Mutating a nanobody against a Spirulina DNA-binding protein

The target, a DNA-binding protein from Spirulina: MWGLTGCGAIADRFTTGGQISHIEAQQAGQSIRLEGQVTQQAAFLEGGAYEVEDSSGRIWVLTTGELPAVGDRLTIQGEIVYEDIGIEGMGEVYIRELERQSR

The starting nanobody, numbered sequentially along the chain: EVQLVESGGGLVQPGGSLRLSCAASGRTSLISYMGWFRQAPGQEREFVALIRTSSGRTDYSDSAKGRFTISRDNAKNTVYLQMNSLKPEDTGVYFCAAISVIEGMKTYWGQGTQVTVSS

Predicted starting complex, target first:
Amino acid sequence: MWGLTGCGAIADRFTTGGQISHIEAQQAGQSIRLEGQVTQQAAFLEGGAYEVEDSSGRIWVLTTGELPAVGDRLTIQGEIVYEDIGIEGMGEVYIRELERQSR
Amino acid sequence: EVQLVESGGGLVQPGGSLRLSCAASGRTSLISYMGWFRQAPGQEREFVALIRTSSGRTDYSDSAKGRFTISRDNAKNTVYLQMNSLKPEDTGVYFCAAISVIEGMKTYWGQGTQVTVSS
Repeated sequence: MWGLTGCGAIADRFTTGGQISHIEAQQAGQSIRLEGQVTQQAAFLEGGAYEVEDSSGRIWVLTTGELPAVGDRLTIQGEIVYEDIGIEGMGEVYIRELERQSR
Repeated sequence: EVQLVESGGGLVQPGGSLRLSCAASGRTSLISYMGWFRQAPGQEREFVALIRTSSGRTDYSDSAKGRFTISRDNAKNTVYLQMNSLKPEDTGVYFCAAISVIEGMKTYWGQGTQVTVSS
């Protein structure tokens, strides 16, 4: 618990093993590791996106590789991304996949 | 992928009301926001109202605040724009929009529905 609570600067460098619901726009650019199950997916021209759910929430993950199957349980290492839609205060947070492992 | 079908436009007197509808179909799970933009003759398309599909949070242009209300039904694939106290400057083509951030800020547009406010 001590290494995850952010009591010092070292803990603040990493968002590790977290709840999807705690991912915030202000963390954009930070790396994260998360675990969850694929609930849906969508193919793009190259790669695609898949939605991952844990006990706290859901988040979309963008990948350039092959899409996982719906129902797969994954550990994902990625980058938090925030994109503004051009309307004041409105945007979305998602994960850019760097690496994943099937369970 | 996403198709949007608007309805509800028409001719109305100043001070009147109209309710626009927009039904979304296709790959709607990727849609982050739905809403309305309008374009008057000789003008650029301008923002009117948006609703966030995940939370229901709404936002309005200054010209729409207090007169227009955006809402979403329980199915979450249809949005409405209730327009009250209509003025001639509200005249234009109203487009439904659906915005997908994860698809690289892709915006899907409906065909538009004409709203004409005149005496």

Every structure and effect reported here comes from computed predictions, and none has been measured.

1. The first mutant changes the nanobody's CDR1, S to Y at position 32 and Y to M at position 33. S32 touches target E92, while Y33 lies against I85, M90, G91 and E92 and hydrogen bonds to the G91 backbone. With these mutations in place, the target is predicted to be engaged far worse than by the starting design, which stays the lead. No reliable bound arrangement emerges, so neither mutation can be singled out.

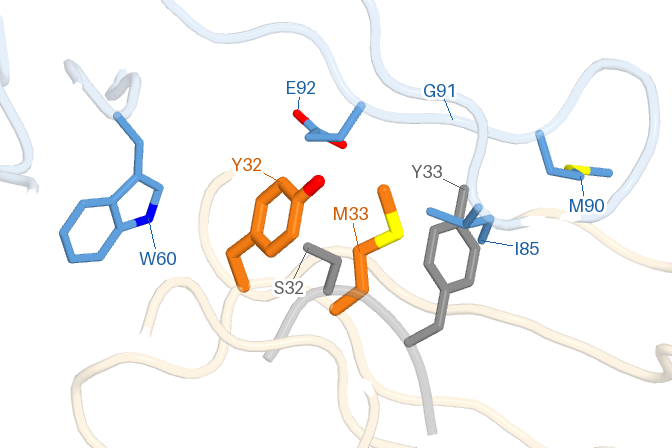
Y to M at position 33 and S to Y at position 32 near target I85, M90, G91 and E92, with old side chains gray, new ones orange and target residues blue. Here and below, any dashes link polar atoms that lie close in one sampled model; the text counts only contacts that most of the models share.

2. Consider I to F at position 102 in CDR3, where the isoleucine rests against target W60, L62 and Y94. The mutation is predicted to hurt binding and is dropped. F102 keeps those partners and reaches E92, but the nanobody's R27, S32 and E103 lose touch with target A42, E92 and F44, respectively. The larger ring may nudge the surrounding loops out of position.

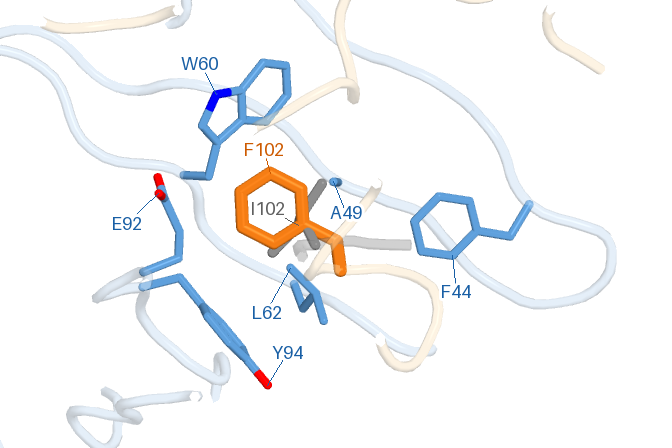
I to F at position 102, with target W60, L62, E92 and Y94.

3. This mutant combines S to F at position 29 with Y to F at position 33. S29 hydrogen bonds to target Q40, and Y33 covers I85, M90, G91 and E92. The predicted binding outlook is positive, and this becomes the current lead. F29 spreads over target Q40, A42 and W60. F33 keeps I85, M90 and G91, while the nanobody's R52 takes over the hydrogen bond to the G91 backbone. Extra nonpolar burial is a plausible reason, though the mutations cannot be credited separately.

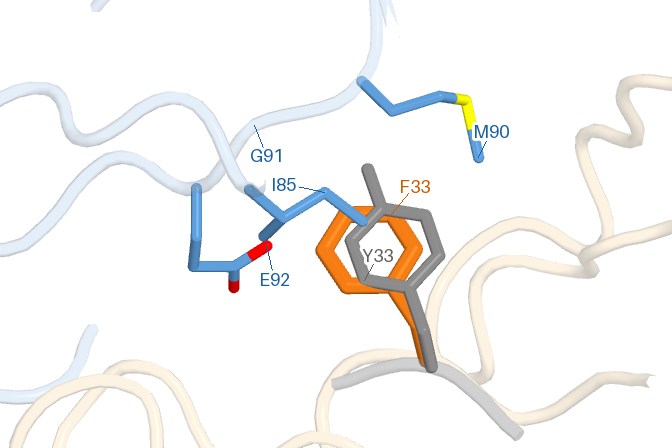
Y to F at position 33, with target I85, M90, G91 and E92.

4. Next come F to W at position 29 and, in CDR2, D to E at position 59. F29 contacts target Q40, A42 and W60, and D59 touches M90. Checked in silico, the pair looks like a wash, so the current lead stays. W29 keeps Q40 and W60 but not A42, and E59 still meets M90. Both mutations preserve the side chain's character, which may explain the similar result.

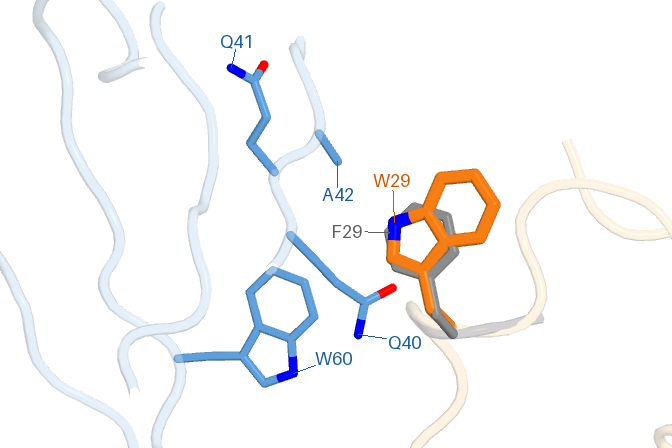
F to W at position 29, with target Q40, A42 and W60.

5. Here the mutations are F to Y at position 33 and S to G at position 54. F33 sits against target I85, M90 and G91, whereas S54 in CDR2 has no lasting target contact. Under this pair, predicted affinity moves sharply downward, and both are discarded. Y33 hydrogen bonds to target E92 and the G91 backbone, but the nanobody's R52 loses its bond to G91 and L30 leaves W60. The hydroxyl may compete with R52, or the glycine, also out of contact, may slacken the loop.

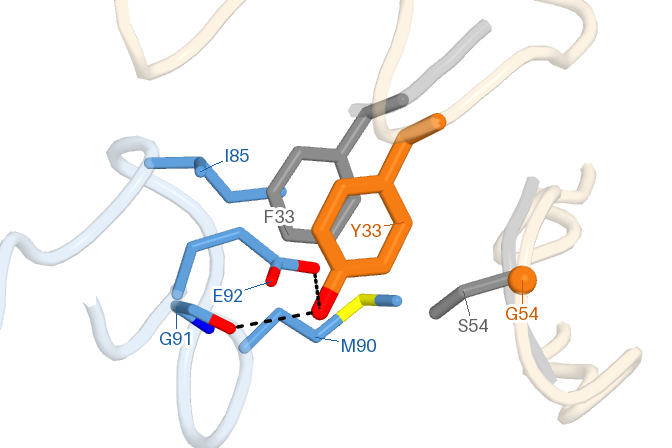
F to Y at position 33 and S to G at position 54, with target I85, M90, G91 and E92.

6. The binder is altered by R to I at position 52 in CDR2. The arginine forms a salt bridge with target E92 and a hydrogen bond to the G91 backbone. The modelled grip is thereby loosened, and R52 stays. I52 touches only target M90, while the nanobody's S32 picks up a hydrogen bond to E92. A purely nonpolar side chain probably serves this acidic spot poorly.

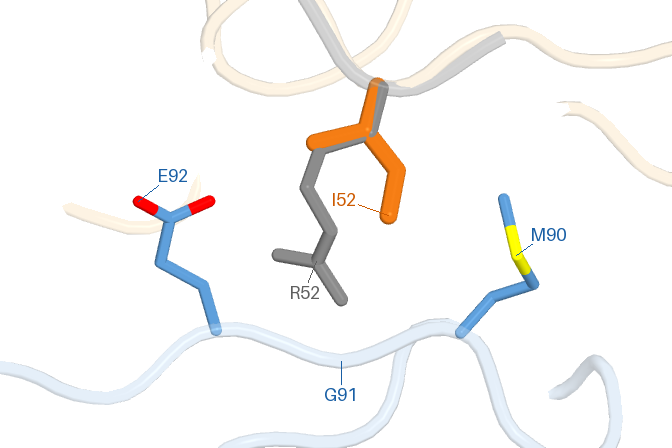
R to I at position 52, with target M90, G91 and E92.

7. This mutant carries L to S at position 50, a CDR2 residue that touches target M90. With serine in place, the target is predicted to be engaged far worse than by the current lead, which is retained. S50 still reaches M90, and the nanobody's F37 and M105 gain contacts with target I87 and D84. The contacts alone do not explain the drop, but a small polar residue may leave a gap beside the target's hydrophobic loop.

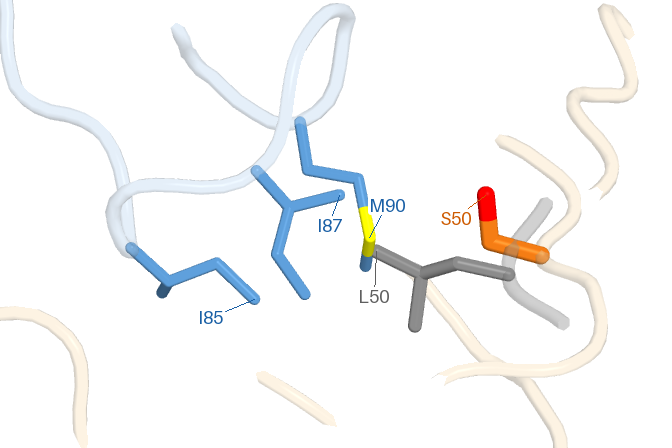
L to S at position 50, with target I85, I87 and M90.

8. Now take D to G at position 59, where the aspartate leans on target M90. The mutation is predicted to help binding and gives a new lead. G59 only grazes M90, so added contact is not the explanation. More likely, the benefit comes from removing a negative charge beside a target loop that is largely nonpolar and carries its own acid, E88.

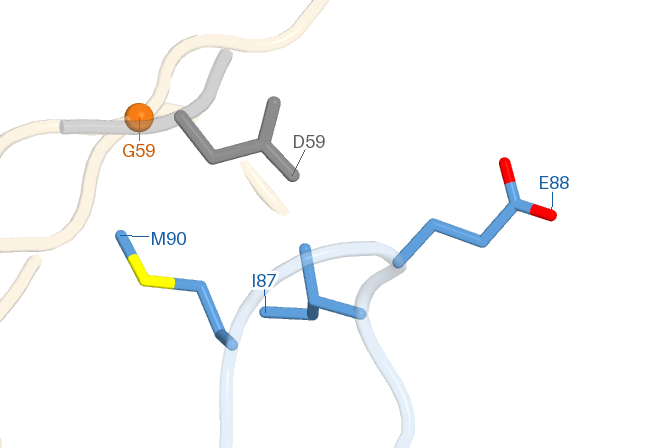
D to G at position 59, with target I87, E88 and M90.

9. The next pair is R to N at position 52 and I to A at position 102. R52 bonds to target G91 and E92, and I102 nestles among A49, W60, L62 and Y94. The computed binding outlook is strongly negative, and the current lead stands. N52 keeps a hydrogen bond to E92, but A102 reaches only W60, and CDR1 loses its contacts with target A42 and A43. Uncovering the hydrophobic patch is a likely cost, although the lost salt bridge may contribute.

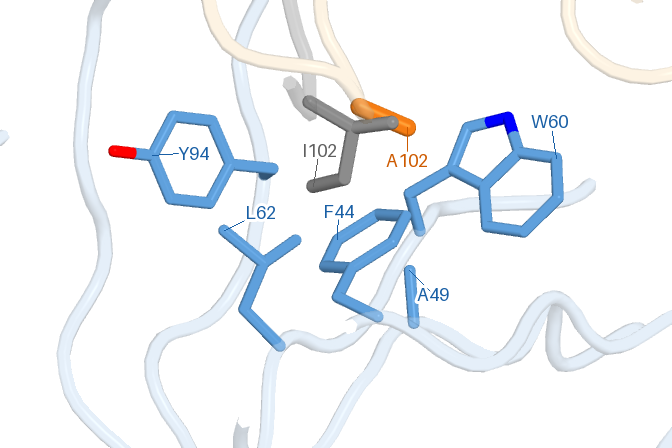
I to A at position 102, with target A49, W60, L62 and Y94.

10. This mutant has G to T at position 59, where the glycine hardly meets target M90. Checked in silico, it looks about even with the current lead, and G59 stays. T59 makes fuller contact with M90, while the nanobody's I102 loses target A49. That a neutral threonine does as well suggests the earlier gain came from shedding the charge and does not require glycine.

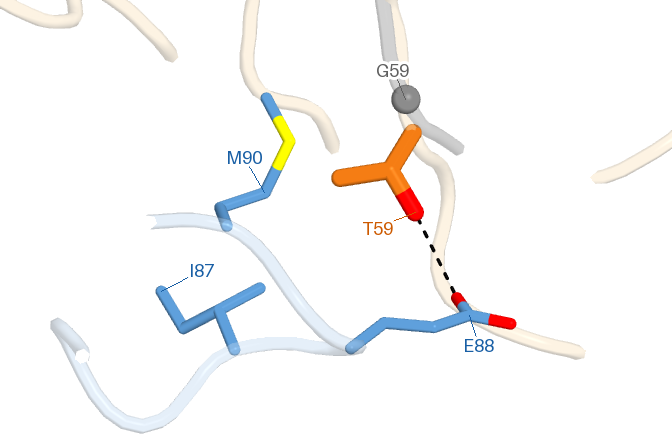
G to T at position 59, with target I87, E88 and M90.

11. Here L to F at position 30 accompanies I to R at position 102. In the current lead, L30 touches target A42, F44 and W60, and I102 touches A49, W60, L62 and Y94. Under these mutations, predicted affinity falls steeply, and neither is kept. The mutant has no dependable docked structure to inspect. A charge on the hydrophobic patch or crowding near W60 could each be responsible.

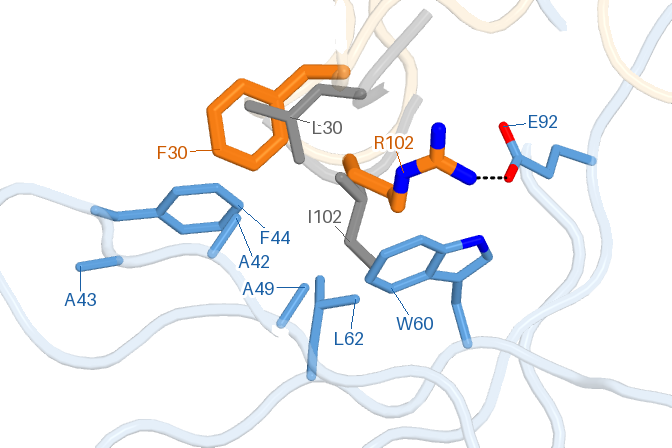
I to R at position 102 and L to F at position 30, with target A42, F44, W60 and L62.

12. The binder is altered by R to I at position 27 and R to K at position 57. R27 in CDR1 hydrogen bonds to the backbone of target A43, and R57 in CDR2 lies along M90. The predicted grip stays about as it was, so the current lead is unchanged. I27 makes no consistent target contact, while K57 still meets M90. The bond to A43 appears dispensable, and lysine presumably offers a similar aliphatic stem.

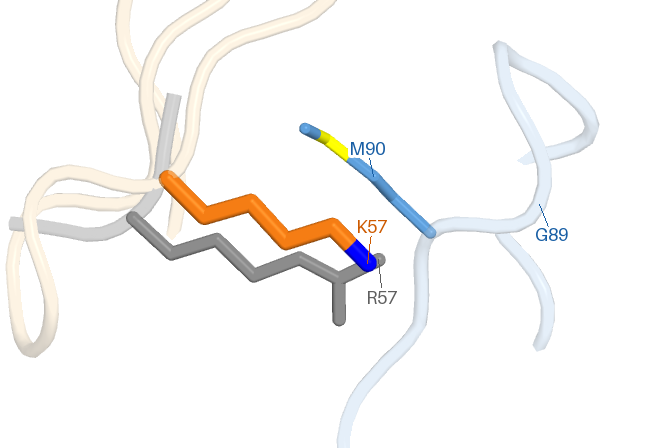
R to K at position 57, with target G89 and M90.

13. This mutant makes the change L to I at position 50. In the current lead, the leucine contacts target I87. With isoleucine in place, the target is predicted to be engaged better, and the mutant becomes the lead. I50 touches both I87 and M90. Moving the branch closer to the backbone seems to improve the fit while keeping the nonpolar bulk that serine lacked.

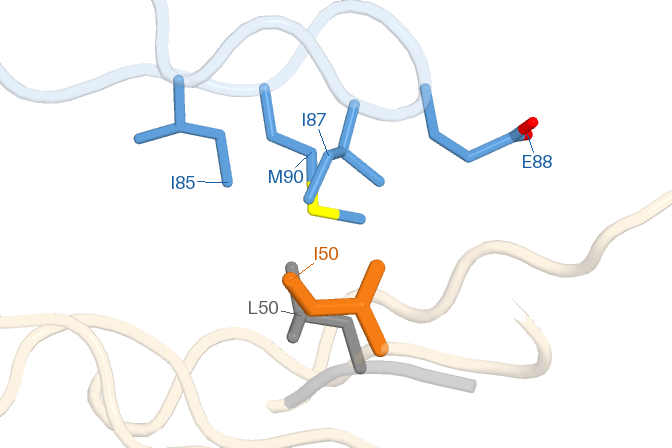
L to I at position 50, with target I85, I87 and M90.

14. Consider F to I at position 33, whose ring covers target I85, M90 and G91. The mutation is predicted to hurt binding badly and is rejected. I33 keeps I85 and M90 but misses G91. Despite some new contacts elsewhere, the nanobody's L30, F37 and F47 lose target W60, I87 and E88, respectively. Hydrophobicity alone seems insufficient, perhaps because a flat ring can lie against the glycine backbone.

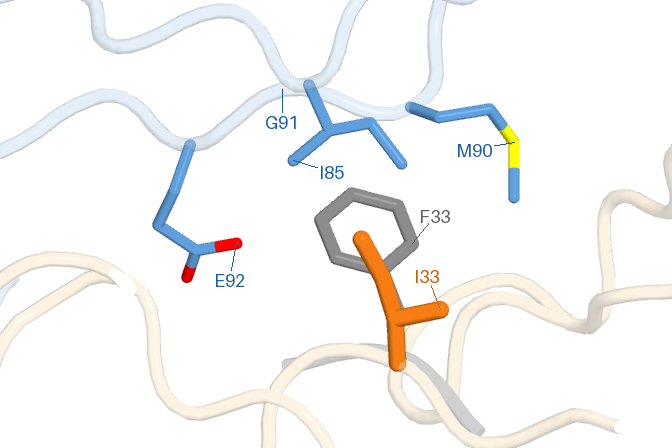
F to I at position 33, with target I85, M90 and G91.

15. This mutant joins L to K at position 30 with G to F at position 59. L30 rests against target A42 and W60, and G59 only brushes E88 and M90. The predicted binding outlook is very poor, so the current lead remains. K30 scarcely reaches W60. F59 contacts target I87, E88 and M90, but framework residues F37 and F47 lose I87 and E88. The lysine may weaken a nonpolar contact, the ring may displace its neighbours, or both.

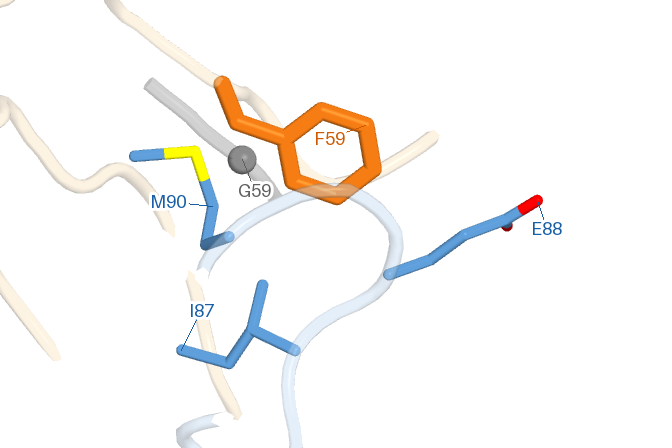
G to F at position 59, with target I87, E88 and M90.

16. Next is M to N at position 105, a CDR3 residue that touches target I85. Checked in silico, it looks like no real change, and the current lead keeps M105. N105 holds on to I85 and adds hydrogen bonds to target E83 and the D84 backbone. These bonds may only repay the cost of stripping water from the polar groups.

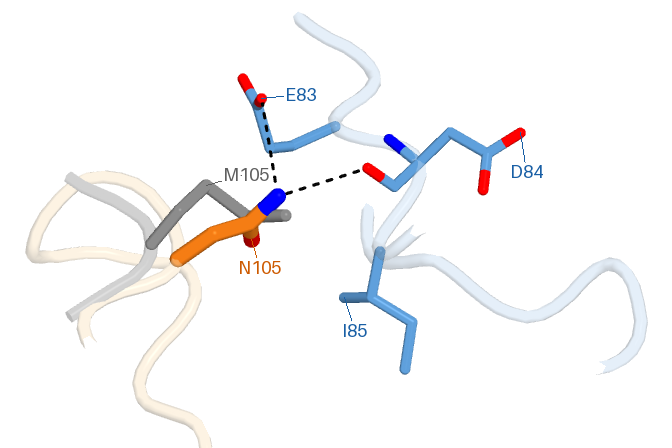
M to N at position 105, with target E83, D84 and I85.

17. Here R to Y at position 52 is combined with M to N at position 105. R52 bonds to target E92 and the G91 backbone, and M105 touches I85. Under this pair, predicted affinity moves upward, and both mutations enter the lead. Y52 lies against target E92 and hydrogen bonds to it, and the nanobody's S32 also bonds to E92. N105 keeps I85 and bonds to the D84 backbone, while contacts elsewhere with target A42, A43 and I87 slip. Since N105 alone was neutral, the tyrosine probably drives the gain, possibly with its help.

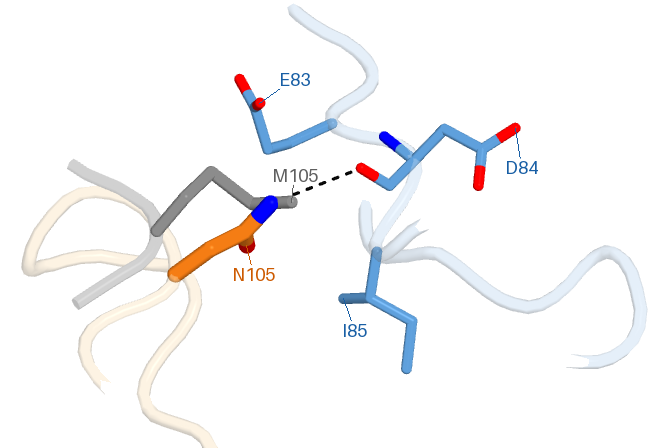
M to N at position 105, with target E83, D84 and I85.

18. The binder is altered by I to T at position 50 and N to Y at position 105. I50 contacts target I87 and M90, while N105 touches I85 and bonds to the D84 backbone. The modelled grip is greatly loosened, and both mutations are dropped. No trustworthy complex is predicted. A polar residue at position 50 recalls the serine result, but the bulky tyrosine could also be at fault.

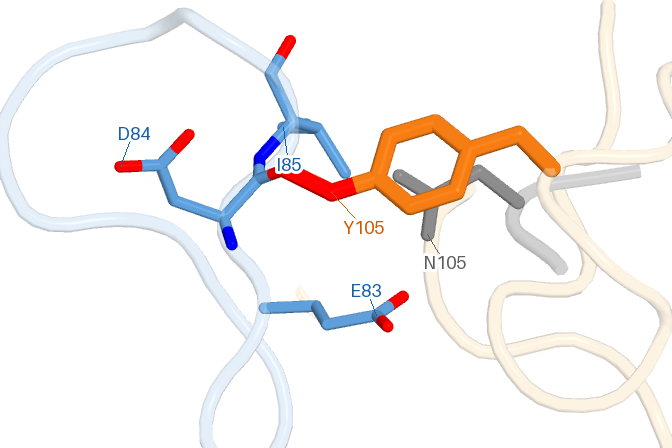
N to Y at position 105, with target E83, D84 and I85.

The best design overall is mutant 17, which has a confidently modelled interface and is predicted to bind far better than the start. It carries F29, F33, I50, Y52, G59 and N105 in place of the original residues.

Its sequence: EVQLVESGGGLVQPGGSLRLSCAASGRTFLISFMGWFRQAPGQEREFVAIIYTSSGRTGYSDSAKGRFTISRDNAKNTVYLQMNSLKPEDTGVYFCAAISVIEGNKTYWGQGTQVTVSS

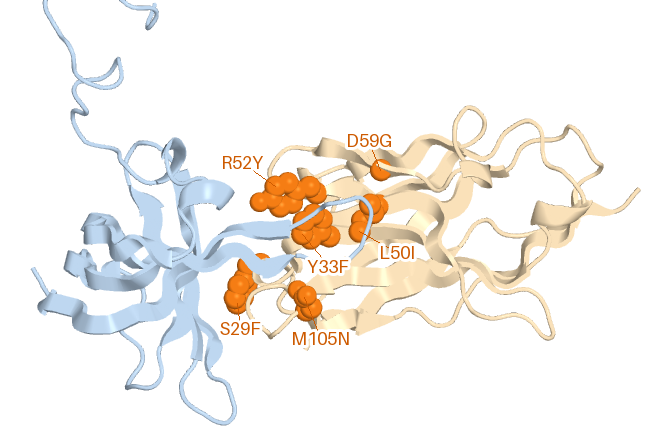
The final complex, with the target pale blue, the nanobody pale orange and side chains that differ from the start as orange spheres.

The predictions favor well-fitted nonpolar side chains over two regions of this target. On the strands bearing Q40, A42, A49, W60, L62 and Y94, they favor an aromatic residue at nanobody position 29, leucine at 30 and isoleucine at 102. Along target I85, I87, M90 and G91, they favor phenylalanine at nanobody position 33 and isoleucine at 50, supported by the unchanged F47 and I99.

Target E92 appears to want a hydrogen-bonding partner at nanobody position 52, with tyrosine doing best when paired with N105, though not necessarily a positive charge. Position 59 does well small and uncharged, position 105 accepts methionine or asparagine, and the arginines at 27 and 57 seem replaceable.

The predictions argue against a polar residue at nanobody position 50, isoleucine at 33 or 52, an acid at 59 and a phenyl ring at 102. Charges at 30 or 102 and alanine at 102 also look risky, though they were tested only in pairs. Added contacts or hydrogen bonds are no guarantee of better predicted binding, especially when neighbouring residues lose theirs.